User: An isoleucine in a loop of the target, surrounded by binder side chains, marks this site. The target is an ACT domain-containing protein from Alphaproteobacteria, and the binder is a nanobody.

Target: MATSNTNTGEAGTPENDGAPPVACFSVLTEADPSAVPRVLEIFALRDLIPSQIHVTRSGGDNVRAPESELTIDVQVSGVGRDASEAIARKLRAIICVHSVLTSERQPHSSL

Starting nanobody: QVQLVESGGGLVQAGGSLRLSCAASRRGLIIYTMAWFRQAPGKEREFVAKIRWRNGSATYGDSVKGRFTISRDKGKNTVYLQMDSLKPEDTAVYYCAAHAYVLDGGEKVYYDYWGQGTQVTVSS

Backbone model:
């Protein structure tokens, strides 16, 4: 069992500071040019820098079906359960956002 | 100019039901999504329900899931919110909202539109 405090302690040792869980958000939106910026602004306003952002457009094509949808996947560290729920509520308040799914993964091999 | 006009609000006892409606008043408006939000005094605006206009797919806020049902009538550009099993906690001003565009000179112009709100009061 790794101890959170070492006697040789460099300031809160990396092992003791183990990486926080990664909050994952899967956001489904209309394919509207403003959707990605509006989604990302929610994180920016909380002083959060996502570790990954992945956007996929699906449905229709540019020529024949102008309507399509976006899936915006955002991963962010250092966000607890309460903050993740608050972010999801803010994301759902964006009118062009259809749904938000949240999940959590551990960044360490201990999982 | 787009107007969203809510109706159906009022006073109801706990356990009761209300049906809200909201009509969008502009020709040429192409609606992507319509939604209901609510705001109680001193609280942030809360997402209640939204419906994707094209296919009728609906999503709900956790506090209303199972009790509220959103539906639409595409021919009337109208969205409805059926509110059942009302609780005092549901007391709020309810706002209709839409994400939509109009064509302006052949260009799509996208807007979020909001209604003026309708009061729902649930007494214990």
């Amino acid at each position: 069992m790794a101890t959170s405090n070492t006697n040789t302690g460099e300031a809160g040792t990396p092992e003791n500071d183990g990486a926080p869980p990664v909050a994952c958000f899967s956001v489904l939106t209309e394919a509207d040019p403003s959707a990605v910026p509006r989604v990302l602004e929610i994180f920016a306003l909380r002083d959060l820098i996502p570790s990954q952002i992945h956007v996929t457009r699906s449905g229709g094509d540019n020529v024949r079906a102008p309507e399509s949808e976006l899936t915006i996947d955002v991963q962010v560290s250092g966000v607890g359960r309460d903050a993740s729920e608050a972010i999801a509520r803010k994301l759902r308040a964006i009118i062009c956002v259809h749904s938000v799914l949240t999940s959590e993964r551990q960044p360490h091999s201990s999982l | 100019q787009v107007q969203l006009v809510e109706s159906g609000g009022g006073l109801v006892q706990a356990g009761g039901s209300l049906r809200l409606s909201c009509a969008a008043s502009r020709r040429g408006l192409i609606i992507y999504t319509m939604a209901w939000f609510r705001q109680a005094p001193g609280k942030e605006r809360e997402f209640v329900a939204k419906i994707r206009w094209r296919n009728g797919s609906a999503t709900y806020g956790d506090s209303v899931k199972g009790r509220f049902t959103i539906s639409r009538d595409k021919g009337k550009n109208t969205v409805y919110l059926q509110m059942d099993s009302l609780k005092p906690e549901d007391t709020a001003v309810y706002y209709c909202a839409a994400h939509a565009y109009v064509l302006d000179g052949g260009e799509k112009v996208y807007y979020d539109y909001w209604g003026q709100g309708t009061q729902v009061t649930v007494s214990s």

How do they meet?

Reply: The nanobody gathers around target Ile95 and reaches the acidic Glu30, Asp32 and Glu69. All structures and all verdicts on binding here are computed, not measured. Numbering is sequential along each chain, not an antibody scheme. Each round makes replacements in the incumbent, the best nanobody so far.

User: Is A98Q with Y110F likely to gain or lose affinity?

Reply: Likely to lose a great deal. In CDR3, Ala98 grazes target Ile95 and Tyr110 rests against target Asp32. The variant has no reliable pose, so crowding by glutamine and loss of the tyrosine hydroxyl are only possible causes.

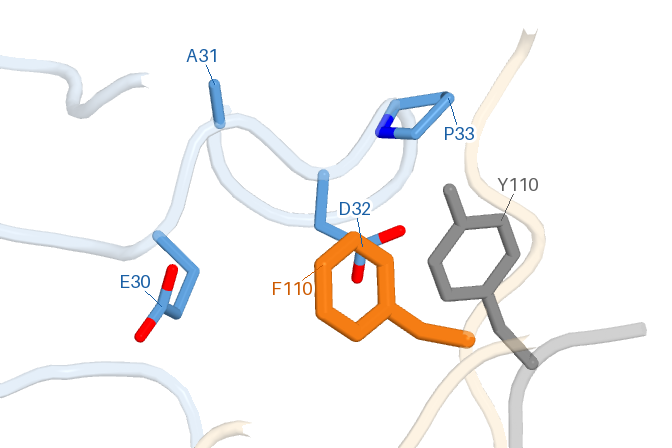
Y110F overlaid on the incumbent's pose near target Glu30 and Asp32, with the old side chain gray, the new orange and target residues blue. In every panel, a dashed line is a polar contact in that particular model; the text goes by what most predictions agree on, which may be fewer bonds.

User: Would Y32K with R54K improve on the incumbent?

Reply: No, it is predicted to be a lateral change. In CDR1, Lys32 lies against target Glu30 as tyrosine did. In CDR2, Lys54 gains a contact with target Glu67, while binder Arg52 stops packing against target Glu69. Neither lysine forms a salt bridge, and the incumbent stays.

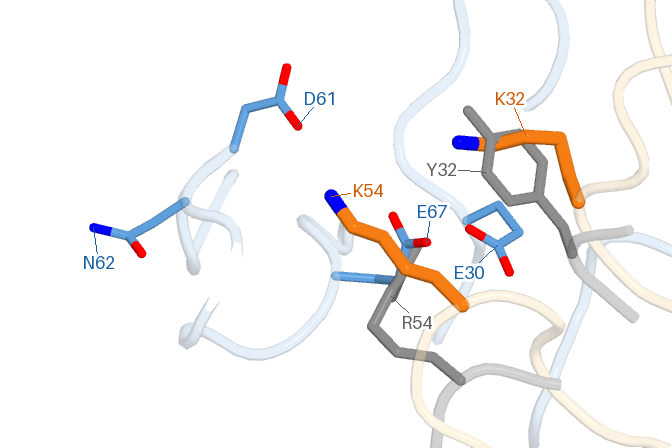
Y32K and R54K with target Glu30 and Glu67.

User: Up, down or flat after R54K with Y110T?

Reply: Up, in the prediction, and both carry forward. Thr110 keeps tyrosine's contact with target Asp32 and adds a hydrogen bond, while binder His99 loses its own. Lys54 only brushes target Pro66. A short hydroxyl side chain plausibly suits the carboxylate, though threonine is not tested alone.

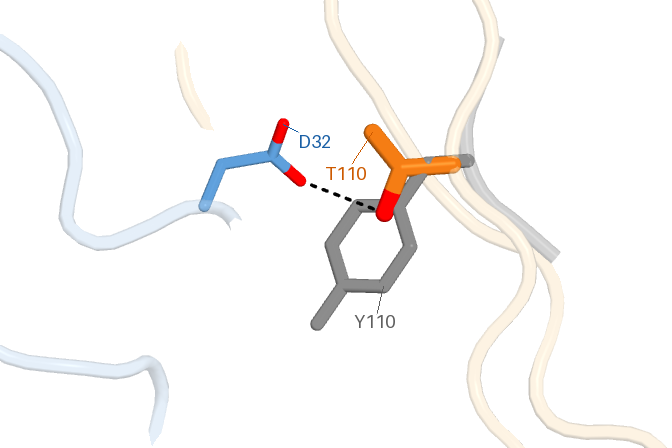
Y110T with target Asp32.

User: What happens to affinity with Y32K, T33S and D112F?

Reply: Predicted affinity falls sharply, and no dependable pose emerges. The incumbent's Thr33 in CDR1 and Asp112 in CDR3 both touch target Ile95, and Asp112 forms a salt bridge with target Arg38. Lys32 was tolerated earlier, so suspicion falls on the lost methyl group or salt bridge.

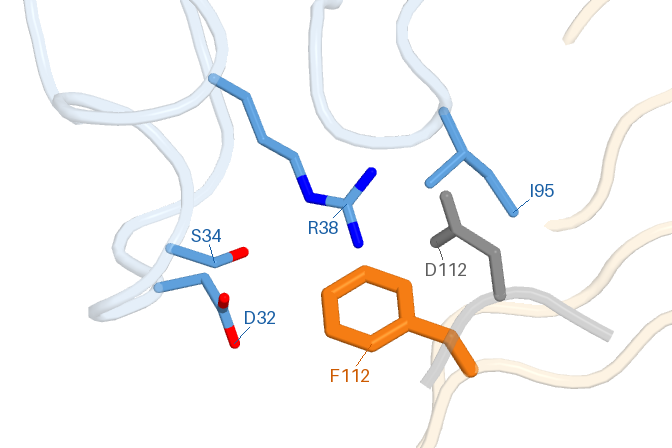
D112F with target Asp32, Arg38 and Ile95.

User: Is binding enhanced by K108D with D112Y?

Reply: No, predicted binding is essentially unaltered, so neither is kept. Position 108 in CDR3 makes no lasting contact either way. Tyr112 gives up the salt bridge but lies against target Arg38 and Ile95 and hydrogen-bonds to target Asp32, perhaps an even trade.

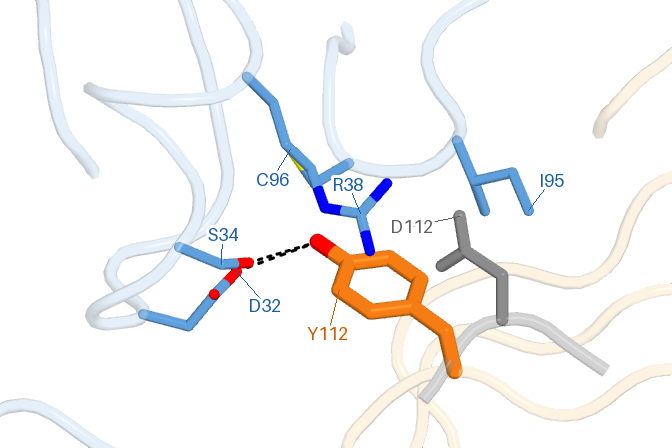
D112Y with target Asp32, Arg38 and Ile95.

User: Are T33F, T59R and D112M together likely to gain or lose affinity?

Reply: Likely to lose heavily, with no trustworthy pose. The changes put bulk beside target Ile95, remove the salt bridge to target Arg38, and replace CDR2's Thr59, which hydrogen-bonds to the backbone of target His98. Their effects cannot be separated.

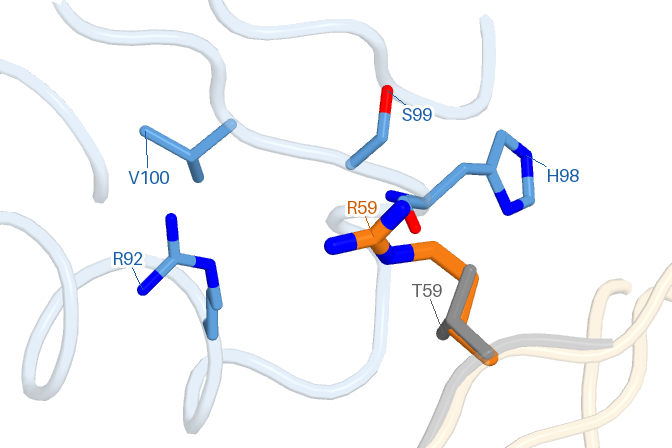
T59R overlaid on the incumbent's pose near target Arg92 and His98.

User: Would L29F with T110Y improve our hit?

Reply: No, a large predicted setback, without a convincing pose. Leu29 in CDR1 has no stable target contact, and Thr110 hydrogen-bonds to target Asp32. The starting design accommodates Tyr110, so Phe29 may be disturbing its own loop, but contacts cannot settle that.

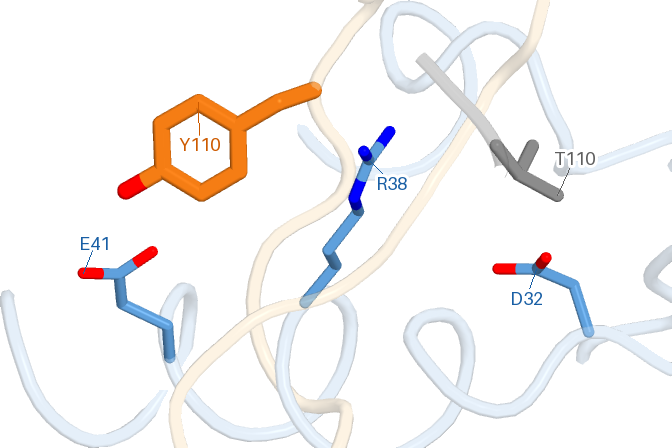
T110Y overlaid on the incumbent's pose near target Asp32 and Arg38.

User: Up, down or flat after Y32D, K50Y and T59K?

Reply: Far down, by prediction, and the pose is uncertain. The incumbent's Lys50 in CDR2 hydrogen-bonds to the backbone of target Arg92, Ile94 and Val97, an arrangement tyrosine probably cannot copy. Binder Asp32 would also face the like-charged target Glu30, and Thr59's backbone partner may be lost.

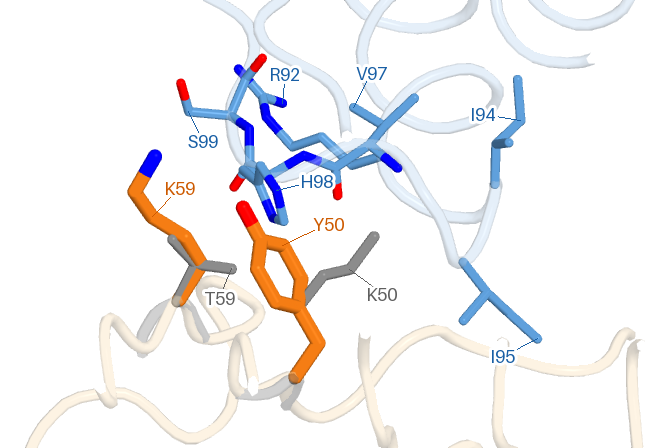
K50Y and T59K overlaid on the incumbent's pose near target Arg92, Ile94, Val97 and His98.

User: What do K50M and T110R do to affinity?

Reply: It is expected to drop steeply, again without a settled pose. Methionine resembles lysine in length but cannot donate hydrogen bonds to the target's backbone carbonyls. That fits a need for Lys50, although replacing Thr110 at target Asp32 could contribute.

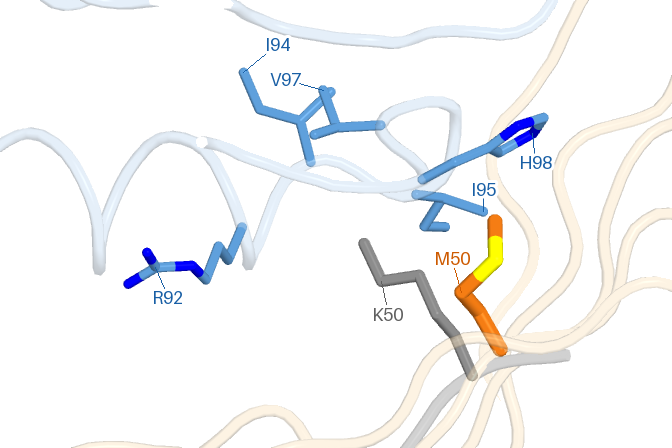
K50M with target Arg92, Ile94 and Val97.

User: Is binding enhanced by Y32A, H99L and D112Y?

Reply: Yes, greatly enhanced in the model, and all three carry forward. Ala32 still touches target Glu30. Leu99 in CDR3 keeps histidine's contact with target Cys96 and trades Ile95 for Glu30. Tyr112 exchanges the salt bridge for hydrogen bonds to target Asp32 and Ser34, while lying against Arg38 and Ile95.

The pose shifts: binder Asp62 pairs with target Arg89, and binder Lys108 replaces Arg52 as the salt-bridge partner of target Glu30. Tyr112 brought no net gain in its earlier pairing, so the combination may be what matters.

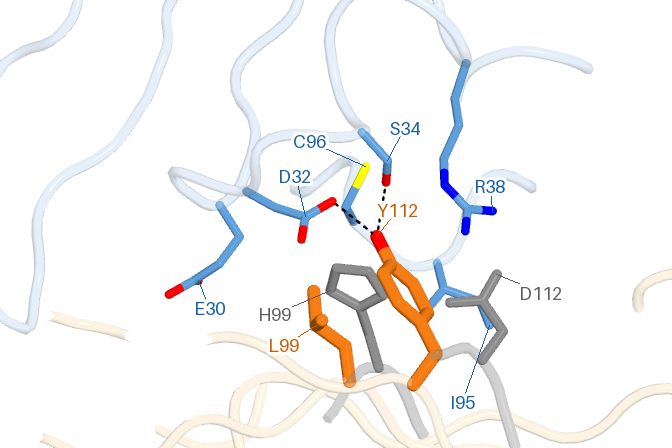
D112Y and H99L with target Glu30, Asp32, Ser34, Arg38, Ile95 and Cys96.

User: Is A32S with L99V likely to gain or lose affinity?

Reply: Likely to lose. Ser32 gains a hydrogen bond to target Glu30, but the shorter Val99 leaves Glu30 for Ile95 while keeping Cys96. Binder Phe37 loses target Ile95 and Thr110 loses its hydrogen bond, which may outweigh the gain.

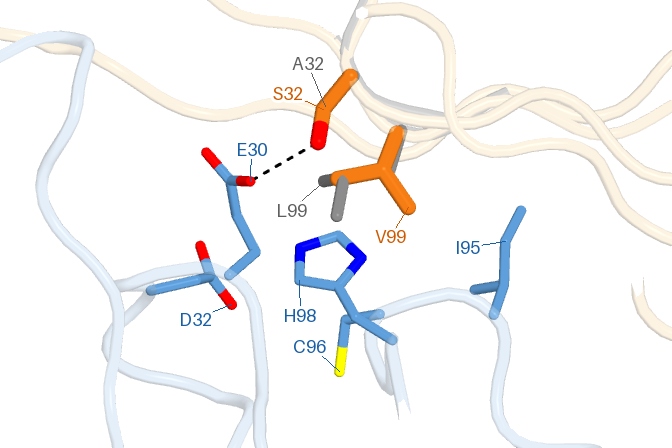
L99V and A32S with target Glu30, Ile95 and Cys96.

User: Would L103I, E107D and Y112I improve on the incumbent?

Reply: No, a predicted setback. Within CDR3, Ile103 loses leucine's contact with target Pro66, and position 107 stays unengaged. Ile112 retains only target Ile95, dropping Asp32, Ser34 and Arg38, which suggests that hydrophobicity alone cannot replace tyrosine's reach and hydroxyl.

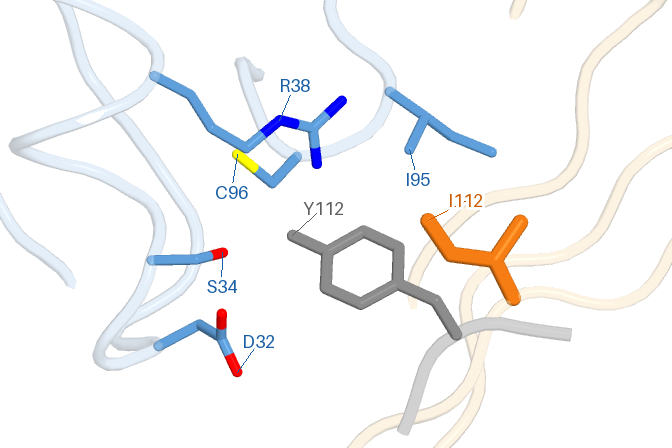
Y112I with target Asp32, Ser34, Arg38 and Ile95.

User: Up, down or flat after R52Y, L99F and Y112R?

Reply: Predicted to be far down. In CDR2, Tyr52 reduces the salt bridge with target Glu69 to a hydrogen bond and loses the bond to His98. Arg112 pairs with target Asp32 but abandons Arg38 and Ile95. Phe99 touches more of the target than leucine, apparently without compensating.

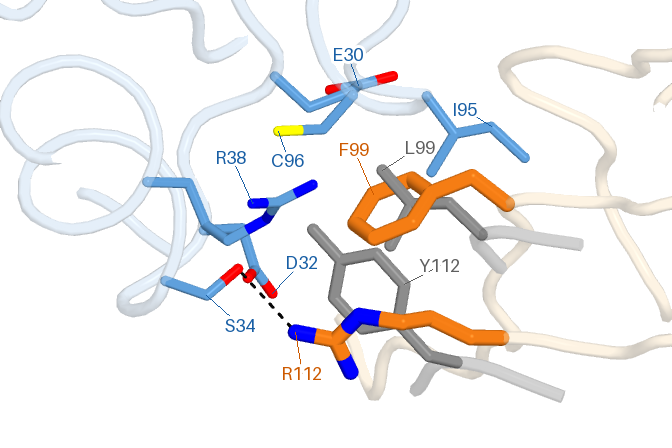
Y112R and L99F with target Asp32, Arg38, Ile95 and Cys96.

User: What happens to affinity with E107R and K108D?

Reply: Predicted affinity rises, and both join the incumbent. Position 108 switches its salt bridge from target Glu30 to Arg64, still touching Pro66. Binder Tyr101 now hydrogen-bonds to target Glu30, and Lys54 to the backbone of Pro66. Arg107 makes no steady contact, though it could help indirectly. Asp108 found no partner before the pose shifted, so its value probably depends on context.

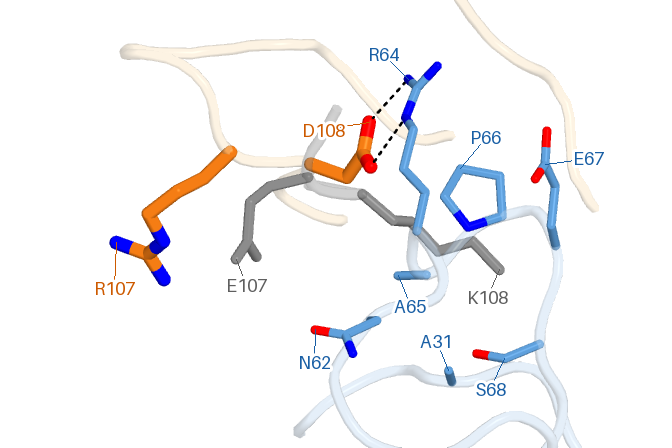
K108D and E107R with target Arg64 and Pro66.

User: Is binding enhanced by R52T, Y101L and T110R?

Reply: No, predicted binding is greatly diminished. Thr52 loses target Glu69 and hardly reaches His98. In CDR3, Leu101 keeps target Pro66 but loses tyrosine's contacts with Glu30, Ala31 and Ala65. Arg110 gains a salt bridge to target Glu30, seemingly too little, especially as binder Asp108 parts from target Arg64.

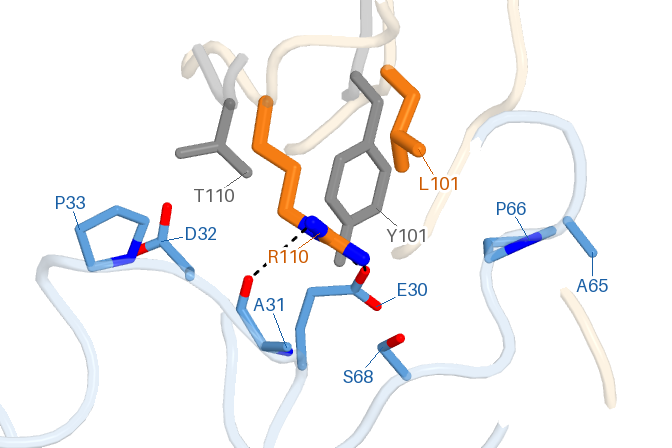
T110R and Y101L with target Glu30, Ala31, Asp32 and Pro66.

User: Is K54R with Y112D likely to gain or lose affinity?

Reply: Likely to lose substantially. Arg54 touches target Pro66 without lysine's backbone hydrogen bond. Asp112 recovers the salt bridge to target Arg38 but loses Asp32, Ser34 and Ile95, and binder Tyr101 leaves target Glu30. Both starting residues return, but apparently fit the shifted pose poorly as a pair.

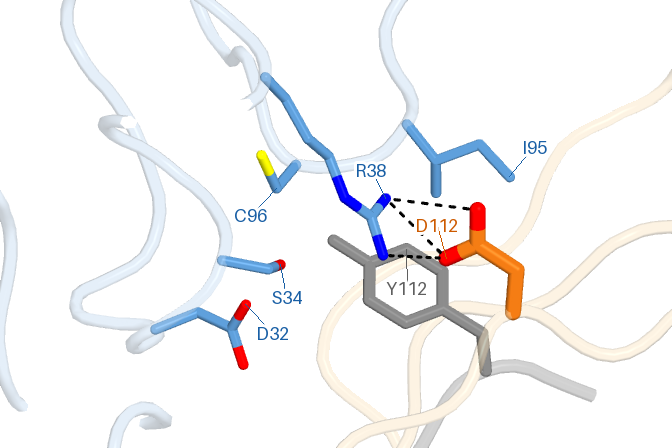
Y112D with target Asp32, Ser34, Arg38 and Ile95.

User: Would A35L, Y101R and L103P improve our hit?

Reply: No, a major predicted setback. Leu35 in CDR1 newly reaches target Ile95, but Arg101 merely skims Pro66, forfeiting tyrosine's hydrogen bonds to target Glu30 and Ala31. Position 103 has no steady contact before or after, though proline may reshape CDR3. Binder Lys54 and Thr110 also lose hydrogen bonds.

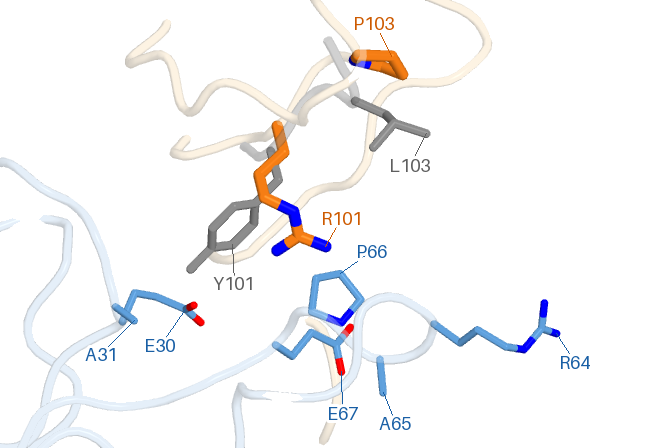
Y101R and L103P with target Glu30, Ala31 and Pro66.

User: Which design comes out best, and what does this target want?

Reply: The best carries Y32A, R54K, H99L, E107R, K108D, Y110T and D112Y. It has a confidently modelled interface and is predicted to bind far better than the start.

Final nanobody: QVQLVESGGGLVQAGGSLRLSCAASRRGLIIATMAWFRQAPGKEREFVAKIRWKNGSATYGDSVKGRFTISRDKGKNTVYLQMDSLKPEDTAVYYCAALAYVLDGGRDVTYYYWGQGTQVTVSS

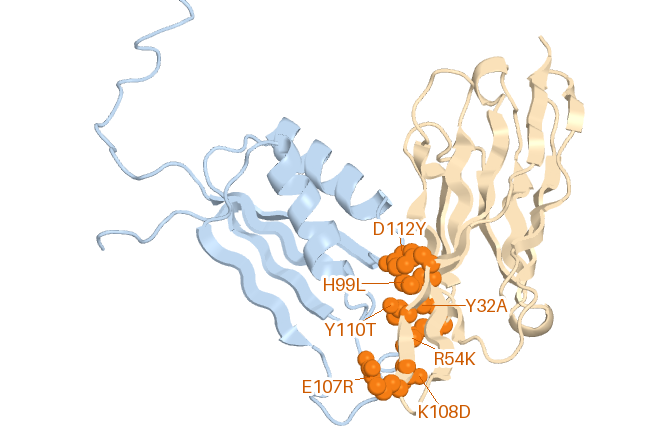
The final complex, target pale blue and binder pale orange, with side chains that differ from the start as orange spheres.

The predictions favor surrounding target Ile95 with binder Thr33, Tyr112 and the framework's Phe37 and Trp114. They favor lysine at binder position 50 for the neighboring target backbone, and arginine at 52 for target Glu69 and His98.

Along the target's Glu30 to Ser34 stretch, they favor hydroxyl groups from Tyr101, Thr110 and Tyr112, beside a small Ala32 and an aliphatic Leu99. At the rim, binder Asp108 and Asp62 meet target Arg64 and Arg89, and Lys54 holds the backbone of target Pro66.

They disfavor removing the positive charges at 50 and 52, or trading the final tyrosines at 101 and 112 for aliphatic or charged residues, even when a new salt bridge appears. Because every round combines replacements, these single-position preferences remain inferences.